# Varying a minibinder against Pseudomonas ChaB

The target was the cation transport regulator ChaB from Pseudomonas.

Target sequence: MISTTSNDSLAHVEEDEPARINALFYEADRLEESAYRLFNDSRRDAQTWQRFNEAKAMADAKRTEAYQAWMQLRRQPRR

Starting minibinder: GQKELNKLKKKSVKSAEKYKKKLKKAKTKSAKRFVLELFAEELGLIQASKMYKNLSPEIKKQMDDFIINLKIDIVRLVMLPNNQ

All structures and binding outcomes described here were predicted by computer, and none was measured in an experiment.

## Round 1: I68M/K71R

Both substitutions fell in the binder's fourth helix, where I68 rested against target A46 and W49, and K71 also touched W49. Predicted binding was weaker than for the start, which remained the running best. The variant could not be placed reliably on the target, so no contacts explained the loss.

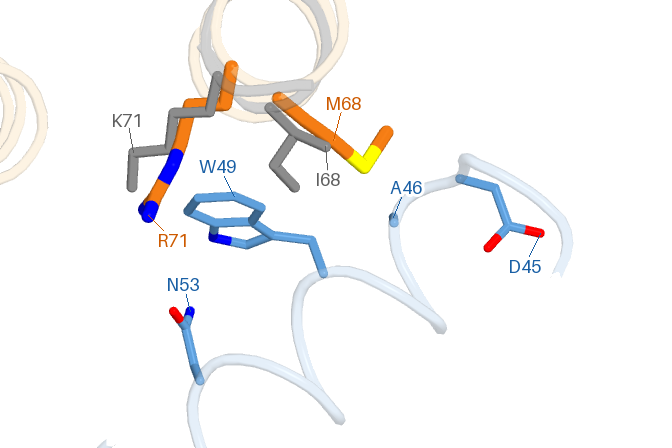
I68M/K71R laid onto the earlier design's pose near target D45, A46, W49 and N53, with old side chains gray, new ones orange and target residues blue. Each close-up shows one of several predicted models, with close polar atoms joined by dashes; the text goes by what most predictions agree on, which may be fewer bonds.

## Round 2: R33Q/I68Y

Binder R33, in the second helix, formed salt bridges with target E32 and E33 and lay against Y36, while binder I68 touched A46 and W49. The pair came out behind in the prediction, with no dependable pose. Glutamine cannot form salt bridges and tyrosine needs more room than isoleucine, so either could have hurt.

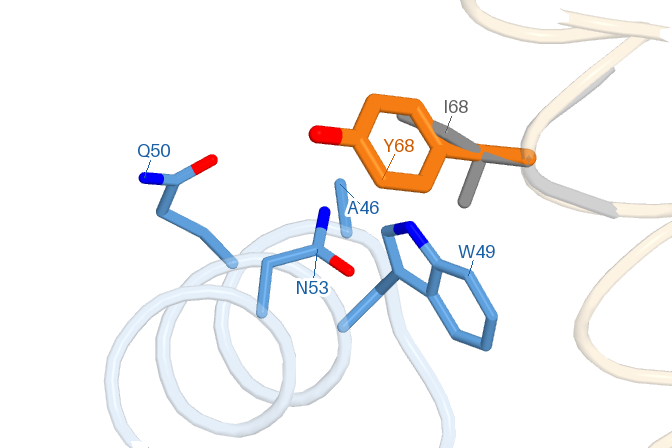
I68Y laid onto the earlier design's pose, with target A46, W49, Q50 and N53.

## Round 3: K71F/R76T

In the fourth helix, K71 leaned on target W49, and R76 held its positive charge near that of target R44. Replacing both weakened predicted binding. The binding geometry was uncertain, and any relief from charge repulsion was apparently outweighed.

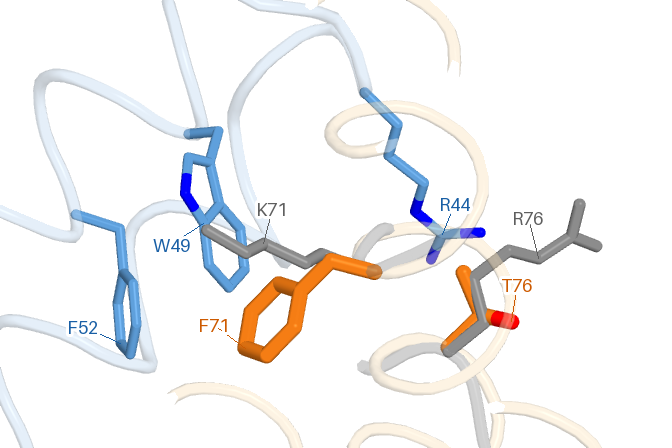
K71F/R76T overlaid on the earlier pose, beside target R44, W49 and F52.

## Round 4: I68F/R76L

This round put an aromatic ring at binder position 68, facing target A46 and W49, and removed the charge of binder R76 near target R44. The starting design stayed ahead in the prediction. Without a trustworthy pose for the variant, the cause remained open.

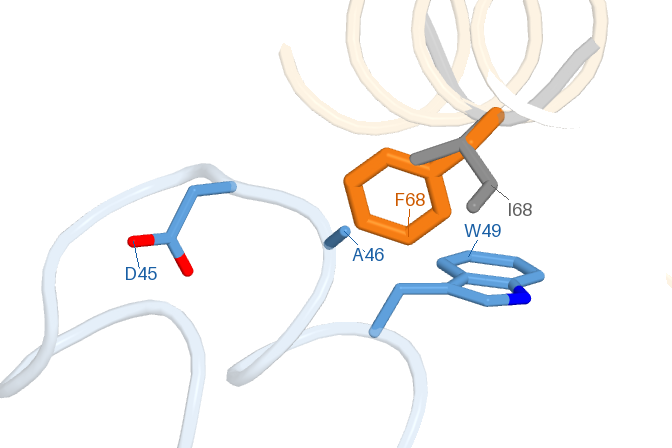
I68F overlaid on the earlier pose, beside target D45, A46 and W49.

## Round 5: I72S

Binder I72, in the fourth helix, sat against R44 and D45 in a target loop. With serine there, predicted binding was much stronger, and the variant became the running best.

S72 kept contact with R44 and donated a hydrogen bond to its backbone. Loops often leave backbone groups free for such bonds. Isoleucine, which branches close to the main chain, may also have been an awkward shape for this spot.

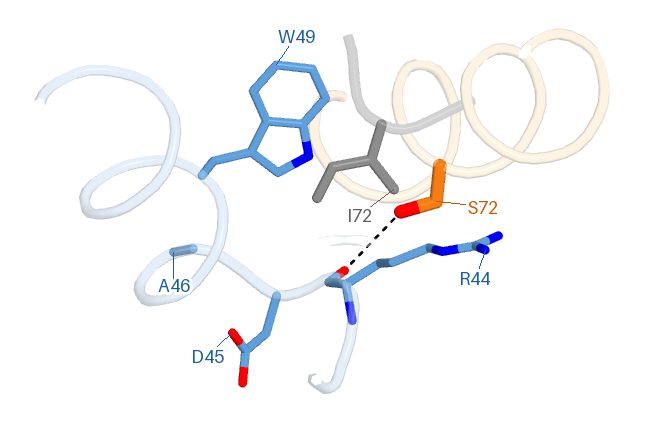
I72S with target R44, D45, A46 and W49.

## Round 6: S72F/L80M

Next, the serine bonded to target R44 became phenylalanine, and L80, a binder loop residue with no lasting target contact, became methionine. This pair came out ahead in the prediction, and both were carried forward.

F72 gave up the hydrogen bond but reached target F39, R44, D45, T48 and W49. Nearby, binder N69 gained a backbone hydrogen bond with R44, and binder D73 a salt bridge to it. Binder E37 lost both a hydrogen bond to target Y36 and an unfavorable approach to target E32. The ring's broad packing seemed the likeliest cause, although L80M was not tested separately.

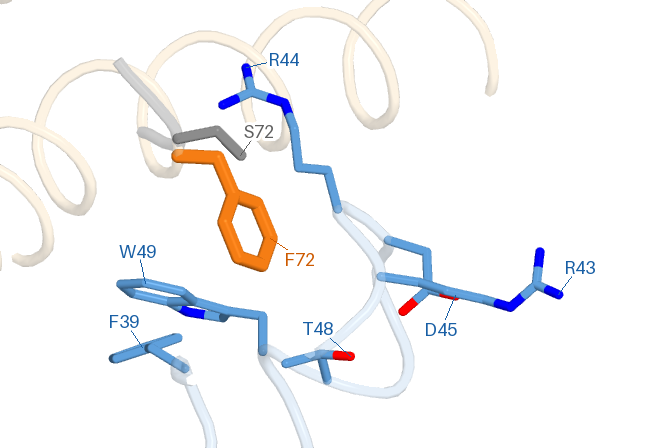
S72F among target F39, R43, R44, D45, T48 and W49.

## Round 7: A40V/I68L

A40, in the binder's second helix, only grazed target W49, while binder I68 now touched D45, A46 and W49. Predicted binding grew stronger, making this variant the running best.

V40 settled against W49, and L68 kept the isoleucine's partners. Binder L36 shifted from W49 to target Y36, and binder N69 added a hydrogen bond to R44. Valine may have filled space beside the tryptophan, but the credit could not be divided between the substitutions.

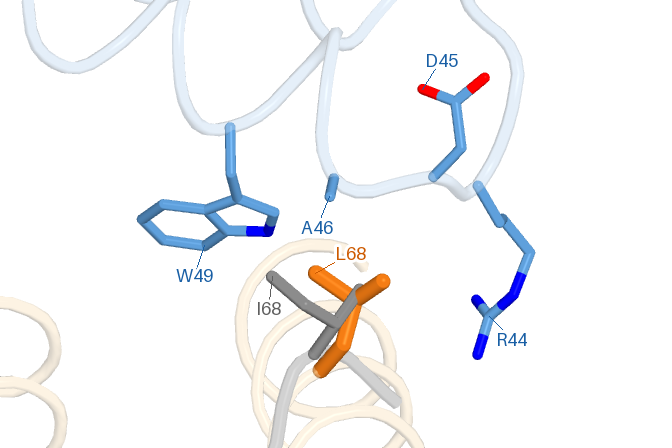
I68L with target R44, D45, A46 and W49.

## Round 8: M79L

At the end of the fourth helix, binder M79 lay against target Y36. Leucine left predicted binding about the same and was not kept. It touched target F39 as well as Y36, suggesting that either medium-sized hydrophobic side chain could serve here.

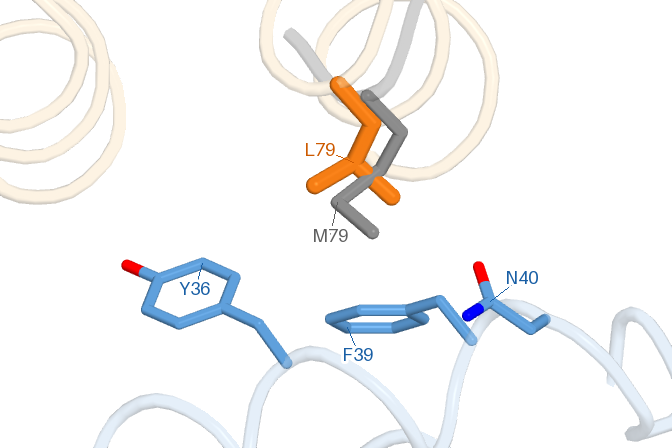
M79L beside target Y36, F39 and N40.

## Round 9: L68V/F72Y

Binder L68 contacted target D45, A46 and W49, and binder F72 nestled among F39, R44, D45, T48 and W49. The variant fell behind the running best in the prediction.

V68 reached only A46. Y72 hydrogen-bonded to the backbone of target R43 and D45 but lost T48, and binder N69 lost a hydrogen bond to R44. Valine's shorter reach was a plausible cost, though this pair alone could not establish that.

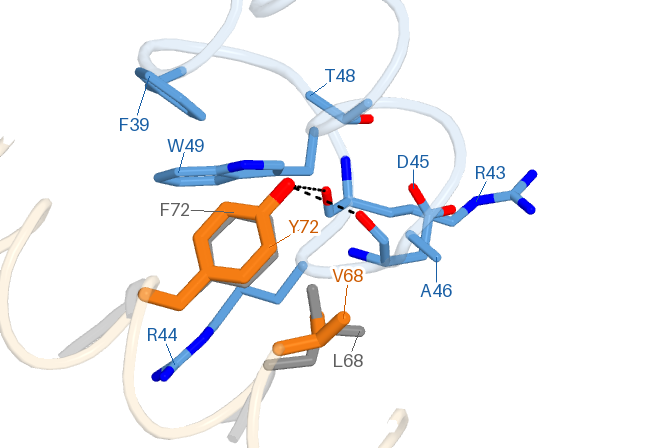
L68V/F72Y with target F39, R43, R44, D45, A46, T48 and W49.

## Round 10: R33K/L68M

Binder R33 paired with target E32 and E33 and touched Y36, while L68 covered target D45, A46 and W49. Predicted binding was weaker after these substitutions.

K33 preserved the arginine's contacts, but M68 no longer met W49, and binder N69 lost a hydrogen bond to target R44. That hinted at poorer packing at position 68, without ruling out a cost from the lysine.

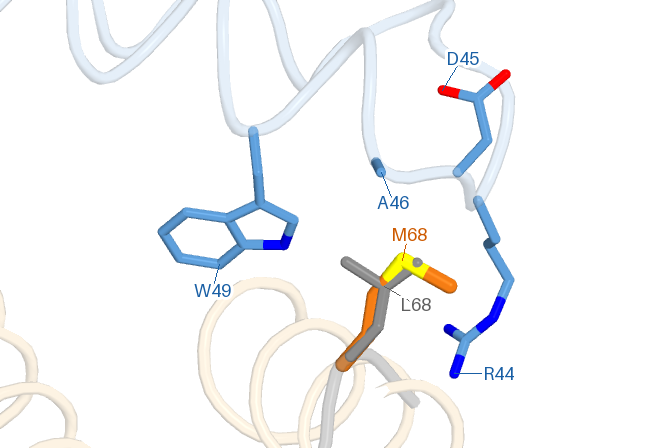
L68M near target R44, D45, A46 and W49.

## Round 11: L36R/K71E

Binder L36 rested on target Y36 from the second helix, and binder K71 on target W49 from the fourth. The prediction put this variant far behind.

R36 hydrogen-bonded to Y36 and touched target F52, E71 still met W49, and binder E37 came near the like charge of target E32. Adding one charge and reversing another beside an aromatic surface may both have been costly.

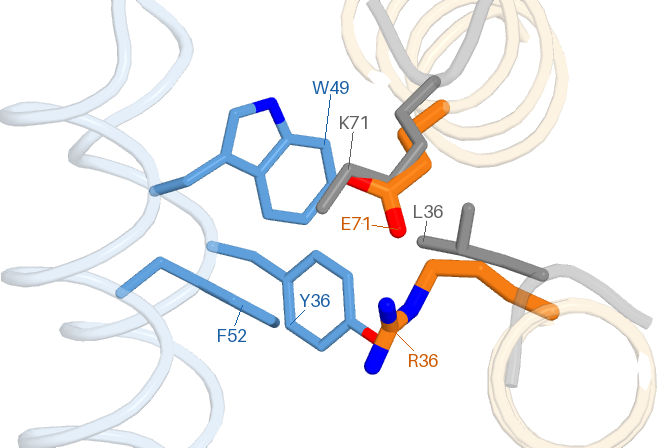
L36R/K71E with target Y36, W49 and F52.

## Round 12: L68T/F72I

Binder L68 and F72, a helical turn apart, together covered target F39, T48, W49 and the stretch from R44 to A46. Predicted binding became much weaker.

T68 retained A46 and W49, but I72 touched only R44 and D45, and binder N69 lost its hydrogen bonds with R44. The smaller, branched side chains probably could not fill the same space.

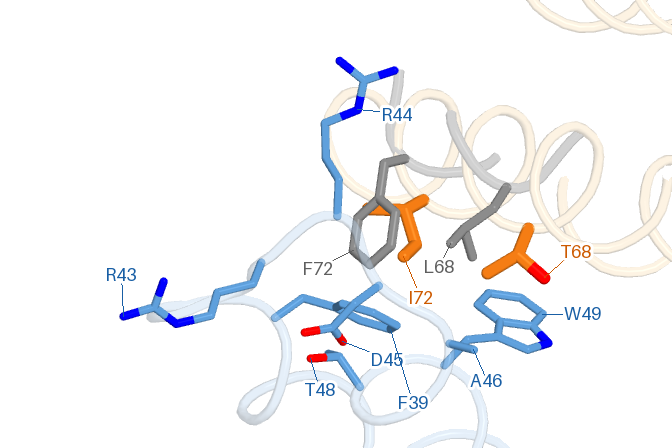
L68T/F72I among target F39, R43, R44, D45, A46, T48 and W49.

## Round 13: F72I/M79Q

Here the binder's F72 ring beside the target loop was replaced along with M79, which touched target Y36. The result was far weaker predicted binding.

I72 reached target F39, R44 and W49, while Q79 stayed on Y36 and hydrogen-bonded to its backbone. Binder R76 gained contact with R44, but binder N69 and D73 lost their polar links to it. The ring may have been supporting those neighboring bonds.

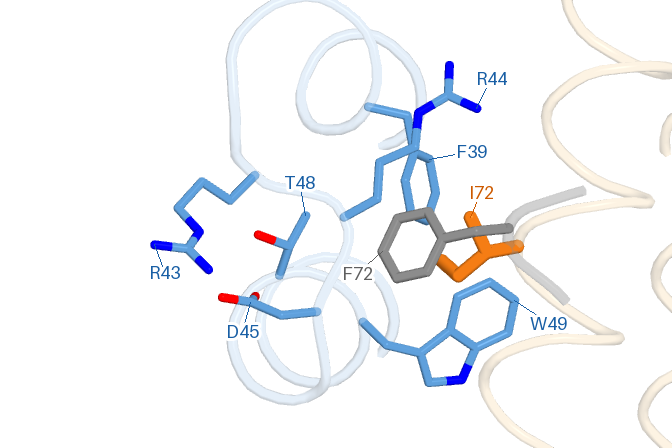
F72I with target F39, R43, R44, D45, T48 and W49.

## Round 14: F72W/M79Y

Larger aromatics replaced binder F72, between the target loop and W49, and binder M79, on target Y36. This design came out well behind in the prediction.

W72 kept the phenylalanine's partners except D45. Y79 touched target Y36, R37 and N40, with a hydrogen bond to N40. These contacts did not explain so large a drop, although the extra bulk may have strained the fit.

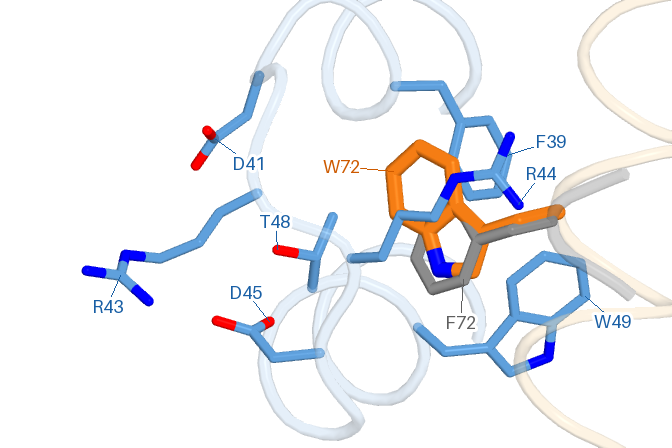
F72W amid target F39, D41, R43, R44, D45, T48 and W49.

## Round 15: L68D/F72I

Binder L68, against target D45, A46 and W49, became aspartate, and the neighboring F72 at the target loop became isoleucine. Predicted binding weakened sharply.

D68 only brushed A46 and W49, and I72 met just R44 and W49. Binder R76 touched R44, but the bonds from binder N69 and D73 to that arginine disappeared. A carboxylate likely suited this greasy patch beside D45 poorly, compounding the loss of the ring.

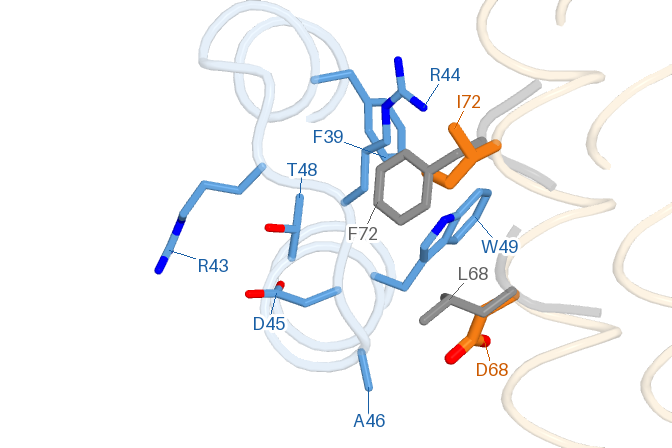
L68D/F72I with target F39, R43, R44, D45, A46, T48 and W49.

## Round 16: F72D/M79V

Binder F72 spanned target F39, R44, D45, T48 and W49, and binder M79 leaned on Y36. Their replacements came out behind in the prediction.

D72 touched only R44, forming a salt bridge, while binder N69 and D73 lost their bonds to that residue. V79 scarcely reached Y36. The new charge pair may have partly offset the lost packing.

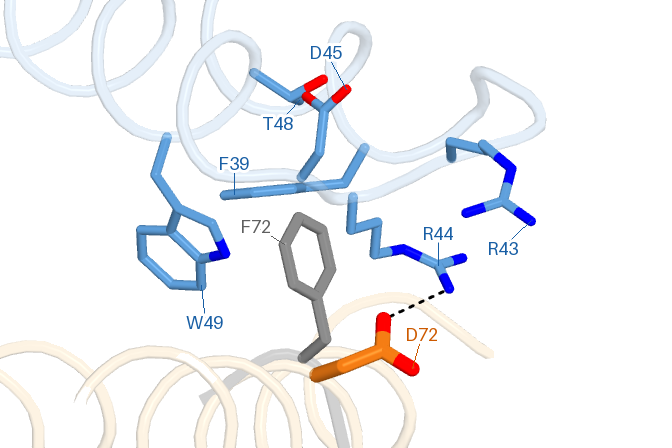
F72D beside target F39, R43, R44, D45, T48 and W49.

## Round 17: N69Q/K71G

In the fourth helix, N69 hydrogen-bonded with target R44, and K71 lay along target W49. Predicted binding was much weaker, and no reliable pose emerged. With no contacts to inspect, the reasons were speculative: the longer glutamine may have misplaced its amide, and glycine removes a side chain and tends to destabilize helices.

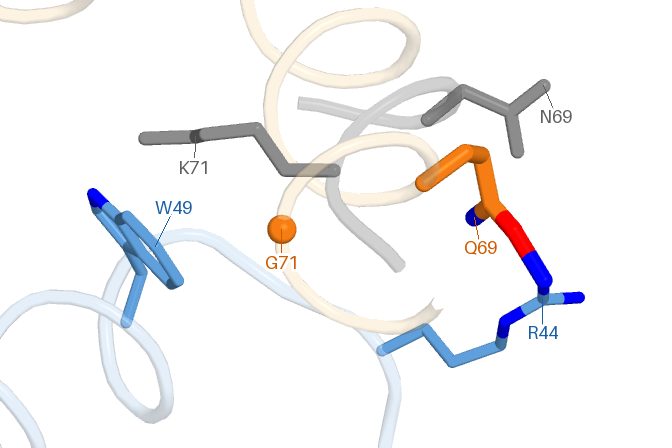
N69Q/K71G with target R44 and W49.

## Round 18: K71E

This substitution reversed the charge of binder K71, beside target W49, with no other change. The running best stayed ahead in the prediction.

E71 still touched W49, but binder R33 lost its salt bridge to target E32, and binder E37 drew close to that same acid. The cost may therefore have been indirect. The drop was smaller than in round 11, implying that L36R had added harm there.

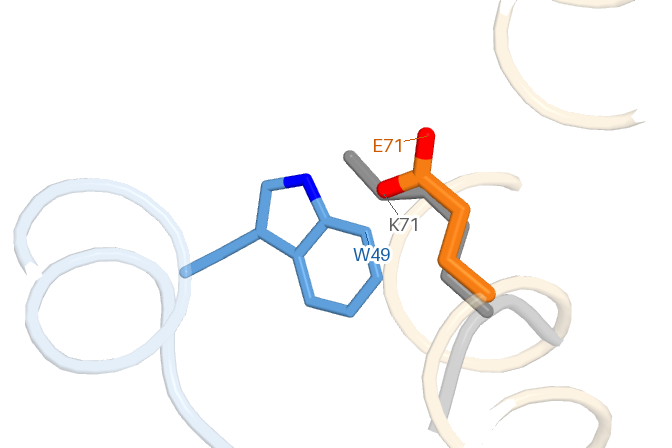
K71E next to target W49.

## Round 19: F72Y

A hydroxyl was added to binder F72, the ring touching target F39, R44, D45, T48 and W49. Predicted binding was essentially unchanged, and phenylalanine stayed.

Y72 lay against F39, R44 and W49 and hydrogen-bonded to the D45 backbone, while binder R76 bonded to the backbone of target D41 and S42. These bonds may have balanced the reduced packing. Tyrosine's neutrality also pointed to L68V as the likely liability in round 9.

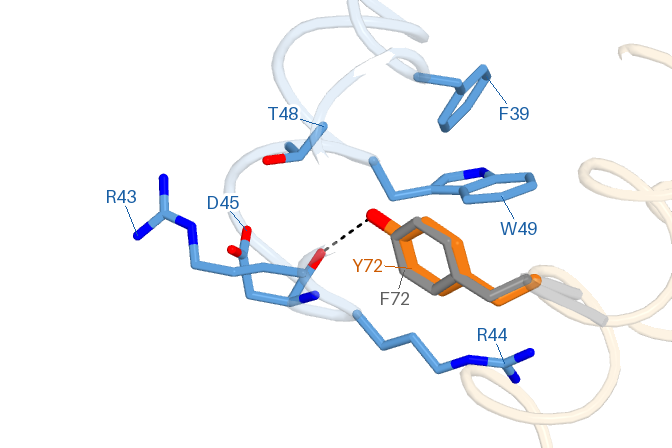
F72Y among target F39, R43, R44, D45, T48 and W49.

## The overall best: A40V/I68L/I72F/L80M

The design from round 7 finished as the best, with a confidently modelled interface and much stronger predicted binding than the start.

Final sequence: GQKELNKLKKKSVKSAEKYKKKLKKAKTKSAKRFVLELFVEELGLIQASKMYKNLSPEIKKQMDDFILNLKFDIVRLVMMPNNQ

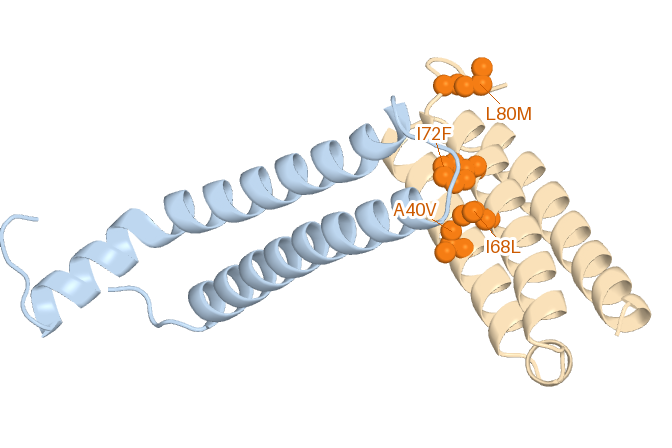
The final complex, with the target pale blue, the binder pale orange and side chains that differ from the start as orange spheres.

## What ChaB wants from a binder

The predictions favored hydrophobic cover for target F39 and W49, combined with polar bonds to R44 in the adjacent loop. Binder position 72 linked these regions and did best with phenylalanine or tyrosine. Around it, the best design placed L68, V40, K71 and V75 against W49, while N69 and D73 held R44. Leucine at 68 and valine at 40 were favored as a pair.

At target Y36, methionine and leucine served about equally at binder position 79. Binder L36 and R33 also touched that ring. Salt bridges completed the modelled interface, from binder K29 to target E33, binder R33 to target E32 and E33, and binder E37 to target K56, though their individual worth was untested.

The predictions most directly disfavored isoleucine at binder position 72 and glutamate at 71, with arginine at 36 and valine at 68 implicated by comparison. Polar residues, methionine or aromatics at 68, and tryptophan or aspartate at 72, appeared only in pairs that fell behind, so those warnings were less certain. Extra hydrogen bonds alone were no guarantee of a gain, and the predictions preferred designs that kept both the packing around W49 and the bonds to R44.